# Designing a nanobody against a PadR family regulator

The target is a PadR family transcriptional regulator from Bacillota.

Target sequence: MDGHDARKPNAPCVQGRMAKFMEPCLLLLLRGQRSHGYELMERLGDLGFEGTSSDMATLYRTLRQLEDDGMVLSEWEEGSQGPKKRVYELTEDGLILLENWALVIKENRDRLARFLVKYEQ

Starting nanobody, numbered sequentially along the chain: QVQLQESGGGLVQAGGSLRLSCAASGSNIFMLKSGWYRQAPGKQRELLASISLAGRTEYADSVKDRFTISRDNAKNTVYLQINSLKPEDTAVYYCNSNIYNFFSGSKDYWGQGTQVTVSS

A model of the two together, with the target as the first chain:
């Protein structure tokens, strides 16, 4: 069960923590722009994701979770060449979630900055 | 620890009104889509109203003229105003919410239910 245990952080979850960060990045990339899944993976490169097979699996799982929660919508459309591709877009709910993610990220940035100030003293 | 708790039920005479509340408590949480259901003895649980994070509402036809769902995102609370109550509205009313935790993801929660009893 993923009730987030307040004990020790799980050492094998370092990569899992990157997977959780992918969600707000996907919301950000879909703001005002519809995108295919592998196109999103390419664009995530600017945010530090390398597009490994593990990252691709995490991306599609995350998009499914976001769609189940009503934060994104998807539909099939034909590409200019090749088979139909699934296209994702942000919903109104998704935009509100993104805005709240931005607040959380700003708070965490400030917390980390205070840590480094103390560390460097 | 995330908890979802209903309140505001009770005994009321026909034609009366109640305001039900559903509050989510916990750290780093945000209520997503939420809804109110009811279940009368011997009947299946039925959806009465739902509300999206952005505030878009949907209502069952049986209640759309009398019930109003609303939310207060700052308080992590969803409300159901139930007006012009009839004896057939007697049931246990349940809150359901998809609650998002910024660090662990979303999960569906149900409250324990609150009894509404309408006397003639």
């Amino acid at each position: 069960m993923d009730g987030h245990d307040a004990r020790k952080p799980n050492a094998p979850c370092v990569q899992g923590r990157m997977a959780k960060f992918m969600e707000p990045c996907l919301l950000l990339l879909l703001r005002g722009q519809r995108s295919h899944g592998y196109e999103l993976m390419e664009r995530l490169g600017d945010l530090g994701f390398e597009g490994t097979s593990s990252d691709m699996a995490t991306l599609y799982r995350t998009l499914r979770q976001l769609e189940d929660d009503g934060m994104v919508l998807s539909e099939w459309e034909e590409g200019s060449q090749g088979p139909k591709k699934r296209v994702y877009e942000l919903t109104e709910d998704g935009l509100i979630l993104l805005e709240n993610w931005a607040l959380v990220i700003k708070e965490n940035r400030d917390r980390l900055a205070r840590f480094l100030v103390k560390y460097e003293q | 620890q995330v908890q979802l708790q209903e309140s505001g039920g009770g005994l009321v005479q026909a034609g009366g009104s109640l305001r039900l509340s559903c509050a989510a408590s916990g750290s780093n949480i945000f209520m997503l889509k939420s809804g109110w259901y009811r279940q009368a003895p011997g009947k299946q649980r039925e959806l009465l109203a739902s509300i999206s994070l952005a505030g878009r509402t949907e209502y069952a036809d049986s209640v759309k003229d009398r019930f109003t769902i609303s939310r207060d995102n700052a308080k992590n609370t969803v409300y159901l105003q139930i007006n012009s109550l009839k004896p057939e509205d007697t049931a246990v009313y349940y809150c359901n919410s998809n609650i998002y935790n910024f660090f662990s993801g979303s999960k569906d929660y149900w409250g324990q239910g609150t009894q509404v009893t309408v006397s003639s």

All structures and binding effects described here are computed predictions, and none comes from an experiment.

1. The first variant makes two replacements in the nanobody's CDR2 loop, S52->P and R56->D. Predicted affinity decreases sharply. Originally, S52 and R56 only graze the target's D93 and E92, respectively, and the variant has no reliable bound structure. Aspartate may be repelled by that acidic pair, and proline may distort the loop, but the effects cannot be separated. The starting design remains the parent, on which the next variant is built.

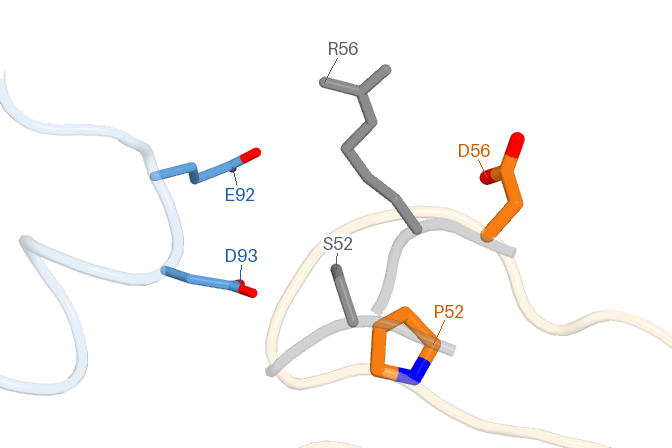
S52->P and R56->D beside target E92 and D93, with old side chains in gray, new ones in orange and target residues in blue. Throughout, dashed lines are the polar contacts of just the one model drawn; a bond that most other predictions lack is treated as absent in the text.

2. K33->R, in CDR1, is predicted to be tolerated, with little change either way. Neither lysine nor arginine makes a lasting contact with the target, which probably explains why swapping these positive side chains matters so little. The parent keeps K33.

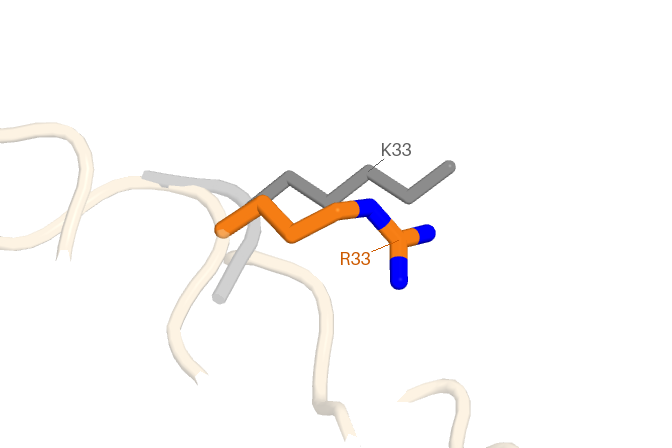
K33->R, with no target residue near enough to be drawn.

3. With L53->G in CDR2, the nanobody is much less likely to bind, by the model. Leucine rests against target D93, I96 and L97, and its backbone hydrogen-bonds to D93. With glycine, no convincing complex emerges, plausibly because the hydrophobic cover is gone and the loop is floppier. The replacement is dropped.

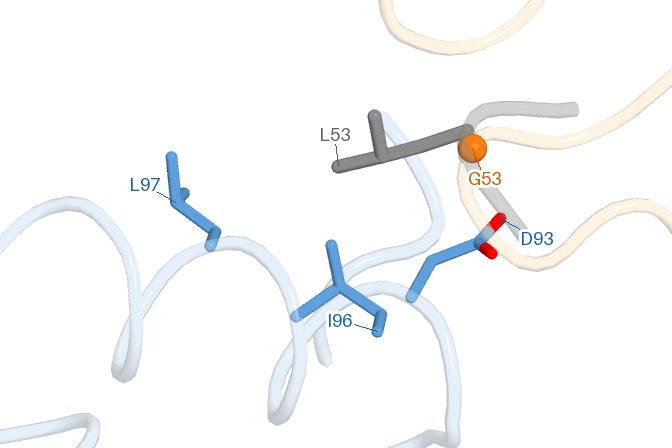
L53->G with target D93, I96 and L97.

4. Next door, A54->L is predicted to be severely damaging. Alanine fits against target E92 while its backbone hydrogen-bonds to D93, and the leucine variant cannot be placed with any certainty. A backbone this close to the target may leave no room for a bulky side chain. A54 stays.

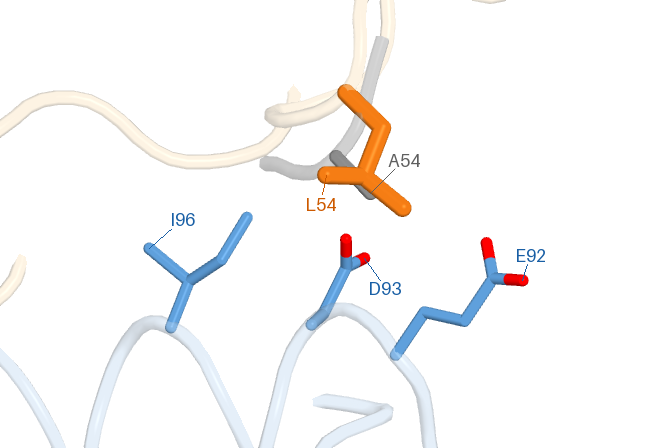
A54->L with target E92, D93 and I96.

5. The replacement N98->L changes CDR3, and computed binding goes up. Asparagine hydrogen-bonds to target D69, whereas leucine simply lies against it. Giving up a hydrogen bond is not an obvious gain, so the contacts alone do not explain the result, though leucine may fill the space better. This variant becomes the parent.

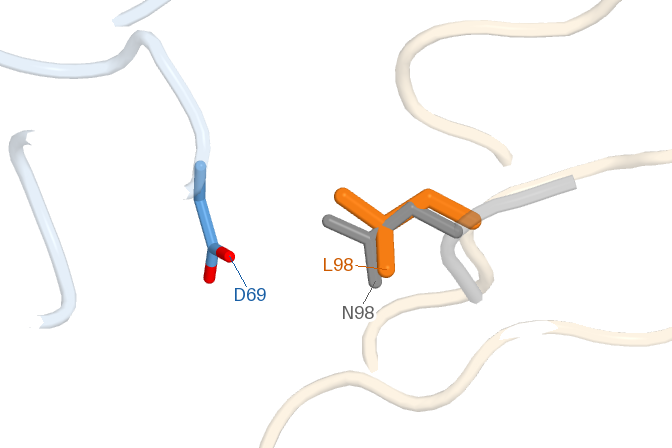
N98->L beside target D69.

6. Combining L98->M and Y100->W in CDR3 gives what is expected to be a far weaker binder. Methionine hardly reaches target D69. Tryptophan keeps tyrosine's hydrogen bond to target E23 and its contacts with L97 and W101, and adds V104, but loses the hydrogen bond to W101. Elsewhere, binder F102 gains target N108, while binder L53 loses its backbone bond to D93. The larger ring may unsettle the fit, although either replacement could be responsible. Neither is kept.

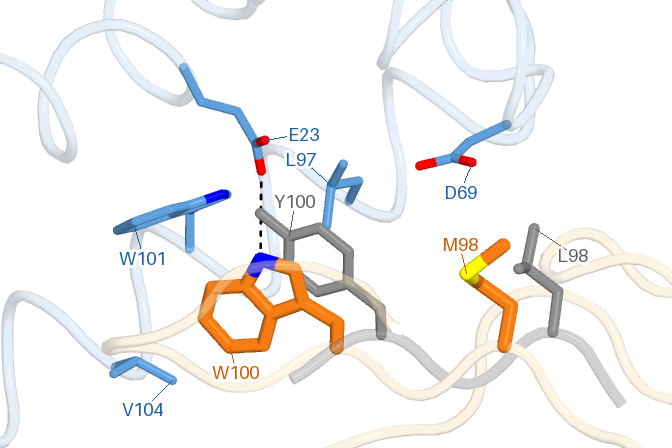
L98->M and Y100->W with target E23, D69, L97, W101 and V104.

7. F102->T and S106->Y, both in CDR3, come next, and predicted affinity decreases. Phenylalanine sits against target N100, W101 and V104, while threonine only brushes V104, N108 and R111. Tyrosine trades serine's hydrogen bond to target D69 for bonds to E23 and W101. The nanobody shifts, bringing its F30 and Y100 onto target V104 but breaking its links from L53's backbone to D93, L98 to D69 and Y100 to E23. The new contacts apparently do not repay these losses, and the parent stands.

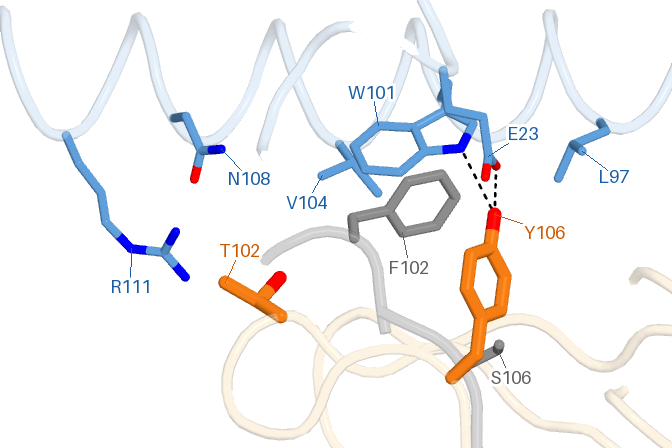
F102->T and S106->Y near target E23, W101, V104, N108 and R111, with the old binder laid onto the new pose.

8. Pairing L53->P in CDR2 with Y100->K in CDR3 is predicted to be advantageous. Proline stays against target D93 and I96 but, lacking an amide hydrogen, gives up the backbone bond to D93. Lysine exchanges tyrosine's hydrogen bonds and ring contacts for a salt bridge with target E23. Binder F103 also meets target V104, and binder S106 loses its bond to D69. A stiffer loop, a better charge match or both could account for the gain. Both replacements pass into the new parent.

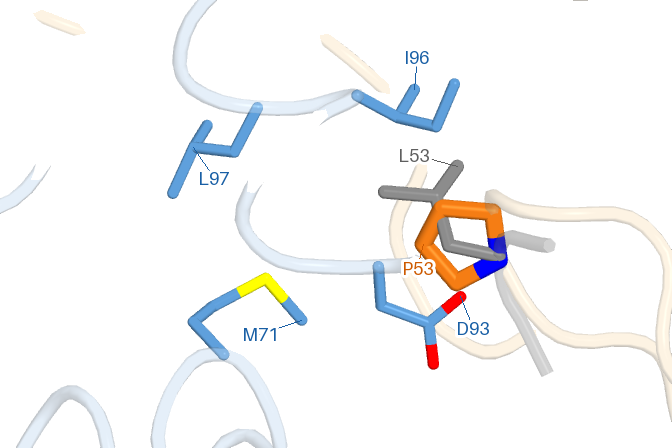
L53->P with target M71, D93, I96 and L97.

9. When N28->L in CDR1 accompanies the reversal P53->L, computed binding goes down. L28 makes fuller contact with target V104 than asparagine does, and L53 adds target M71 and L97 to proline's contacts. Binder S106 regains its bond to D69, while binder F103 leaves V104. The added contacts do not explain the decline, which might reflect the loss of proline's rigidity. The parent is unchanged.

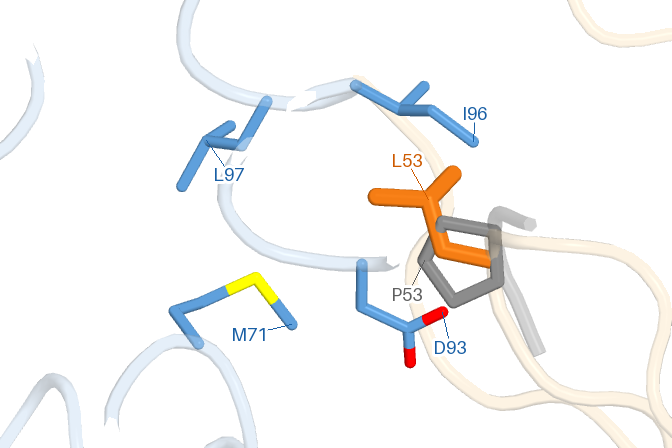
P53->L with target M71, D93, I96 and L97.

10. A variant with N28->G and P53->L is less likely to bind, by the model. Glycine loses asparagine's faint contact with target V104, and binder L53, S106 and F103 behave as in the previous variant. Two very different residues at position 28 give a similar result, which points to the shared P53->L without isolating it. Both replacements are discarded.

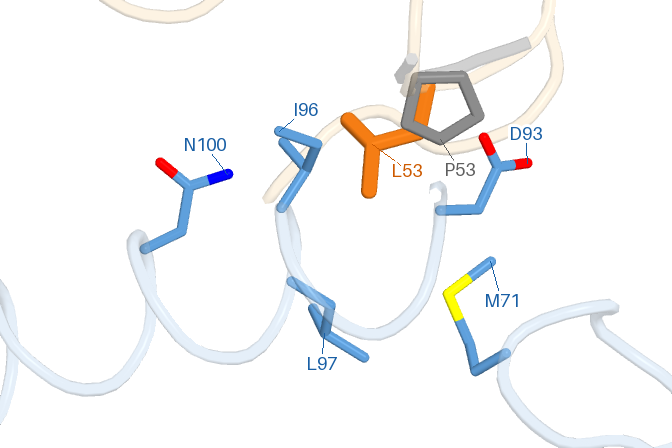
P53->L with target M71, D93, I96, L97 and N100.

11. K33->R, now made in the current parent, leaves predicted affinity essentially unchanged. Again, neither side chain engages the target consistently. The contact between binder L98 and target D69 disappears at no evident cost. The parent retains lysine.

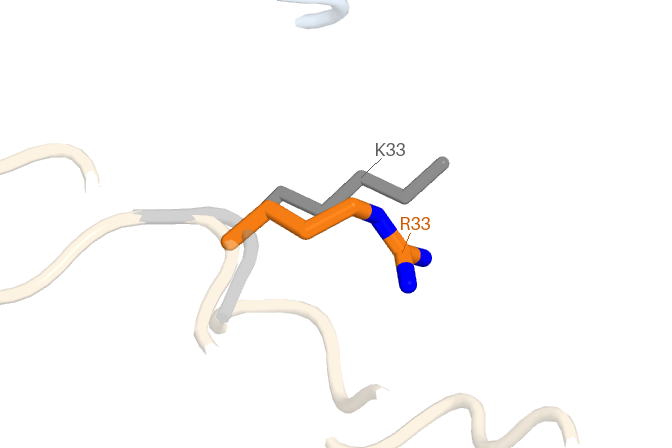
K33->R, with no target residue within drawing range.

12. Together, L32->I in CDR1 and F103->W in CDR3 are predicted to be tolerated, with no clear gain. Leucine leans on target M71, whereas isoleucine only skims M71 and D69. Tryptophan keeps phenylalanine's contact with target V104, adds F21 and W101, and forms a backbone hydrogen bond with K20. Binder F30 and K100 gain target L97, and binder L98 loses D69. Gains and losses may cancel, and the variant is not carried forward.

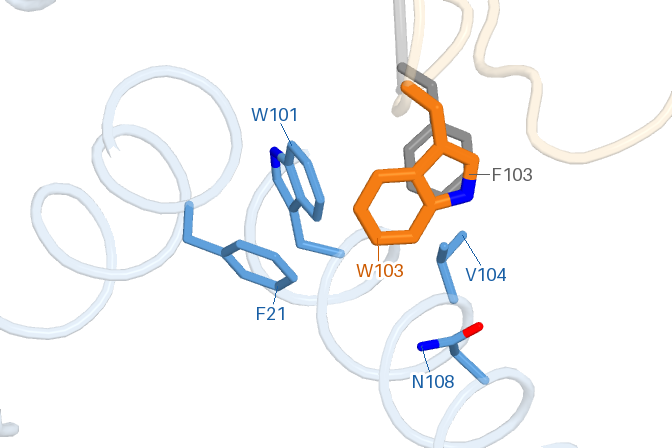
F103->W with target F21, W101, V104 and N108.

13. The CDR2 pair P53->L and A54->S is expected to yield a weaker binder. Leucine adds target M71 and L97 and restores the backbone bond to D93. Serine keeps alanine's contacts and adds its own hydrogen bond to D93, but binder S52 loses its bond to that residue. The serine may thus merely swap one bond for another, while removing proline again coincides with a decline. The parent stays as it is.

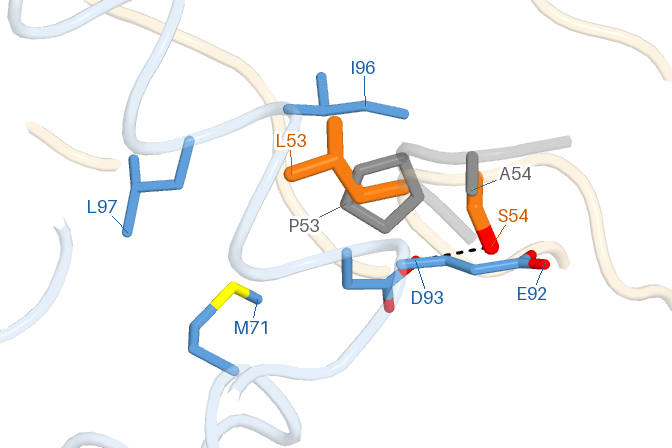
P53->L and A54->S with target M71, E92, D93, I96 and L97.

14. With L98->T in CDR3, computed binding goes down steeply. Leucine lies against target D69, and the threonine variant has no dependable bound arrangement. Other variants lose this contact harmlessly, so its loss is unlikely to be the whole story. Threonine is shorter and branches next to the backbone, which may disturb the loop's shape. L98 is retained.

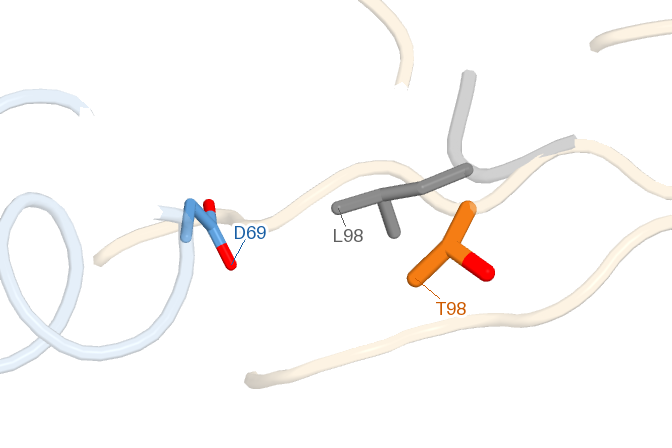
L98->T beside target D69, with the variant laid onto the earlier design's pose.

15. F30->L in CDR1 is combined with F103->G in CDR3, and predicted affinity increases. Leucine keeps phenylalanine's contacts with target I96 and N100 and adds L97. Glycine gives up target V104 and only grazes K20. Elsewhere, binder N28 settles against V104, binder L32 reaches D69, and binder K100 gains a salt bridge to D69, while binder F102 loses target L97 and N100. Removing bulky rings may let the loops seat differently, though neither replacement can be credited alone. Both are kept.

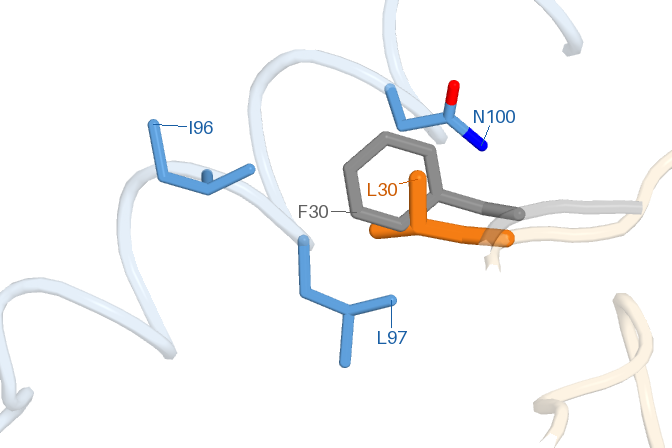
F30->L with target I96, L97 and N100.

Variant 15 is the best design overall and is expected to be a far stronger binder than the starting nanobody, with a confidently modelled interface. It carries F30->L, L53->P, N98->L, Y100->K and F103->G.

Final sequence: QVQLQESGGGLVQAGGSLRLSCAASGSNILMLKSGWYRQAPGKQRELLASISPAGRTEYADSVKDRFTISRDNAKNTVYLQINSLKPEDTAVYYCNSLIKNFGSGSKDYWGQGTQVTVSS

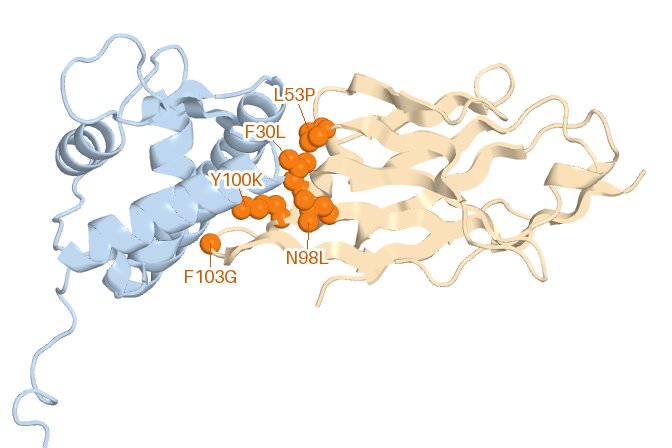
The whole final complex, with the target in pale blue, the binder in pale orange and side chains that differ from the start as orange spheres.

On this mostly helical site, the predictions favor a binder that covers the hydrophobic surface and meets the nearby acids with positive charges or hydrogen bond donors. The binder's aromatic F102 lies against target K20, F21, P24, W101, V104 and I105. Its aliphatic L30 covers target I96 and L97, and its L32 covers M71. Among the polar contacts, binder K100 bridges target E23 and D69, and binder S106 hydrogen-bonds to D69. In CDR2, S52 and the backbone of A54 bond to target D93, while R56 pairs with both E92 and D93.

The predictions also favor leucine at binder position 98, a small residue at 54 and proline at 53, although the support for P53, like that for L30, K100 and G103, comes from paired replacements. Position 103 does not need a large side chain, and 33 accepts either lysine or arginine. The clearest things to avoid are glycine at 53, leucine at 54 and threonine at 98. Paired replacements also argue, less directly, against proline at 52, an acid at 56, tryptophan at 100 and removing the ring at 102. Extra contacts alone do not reliably raise predicted affinity.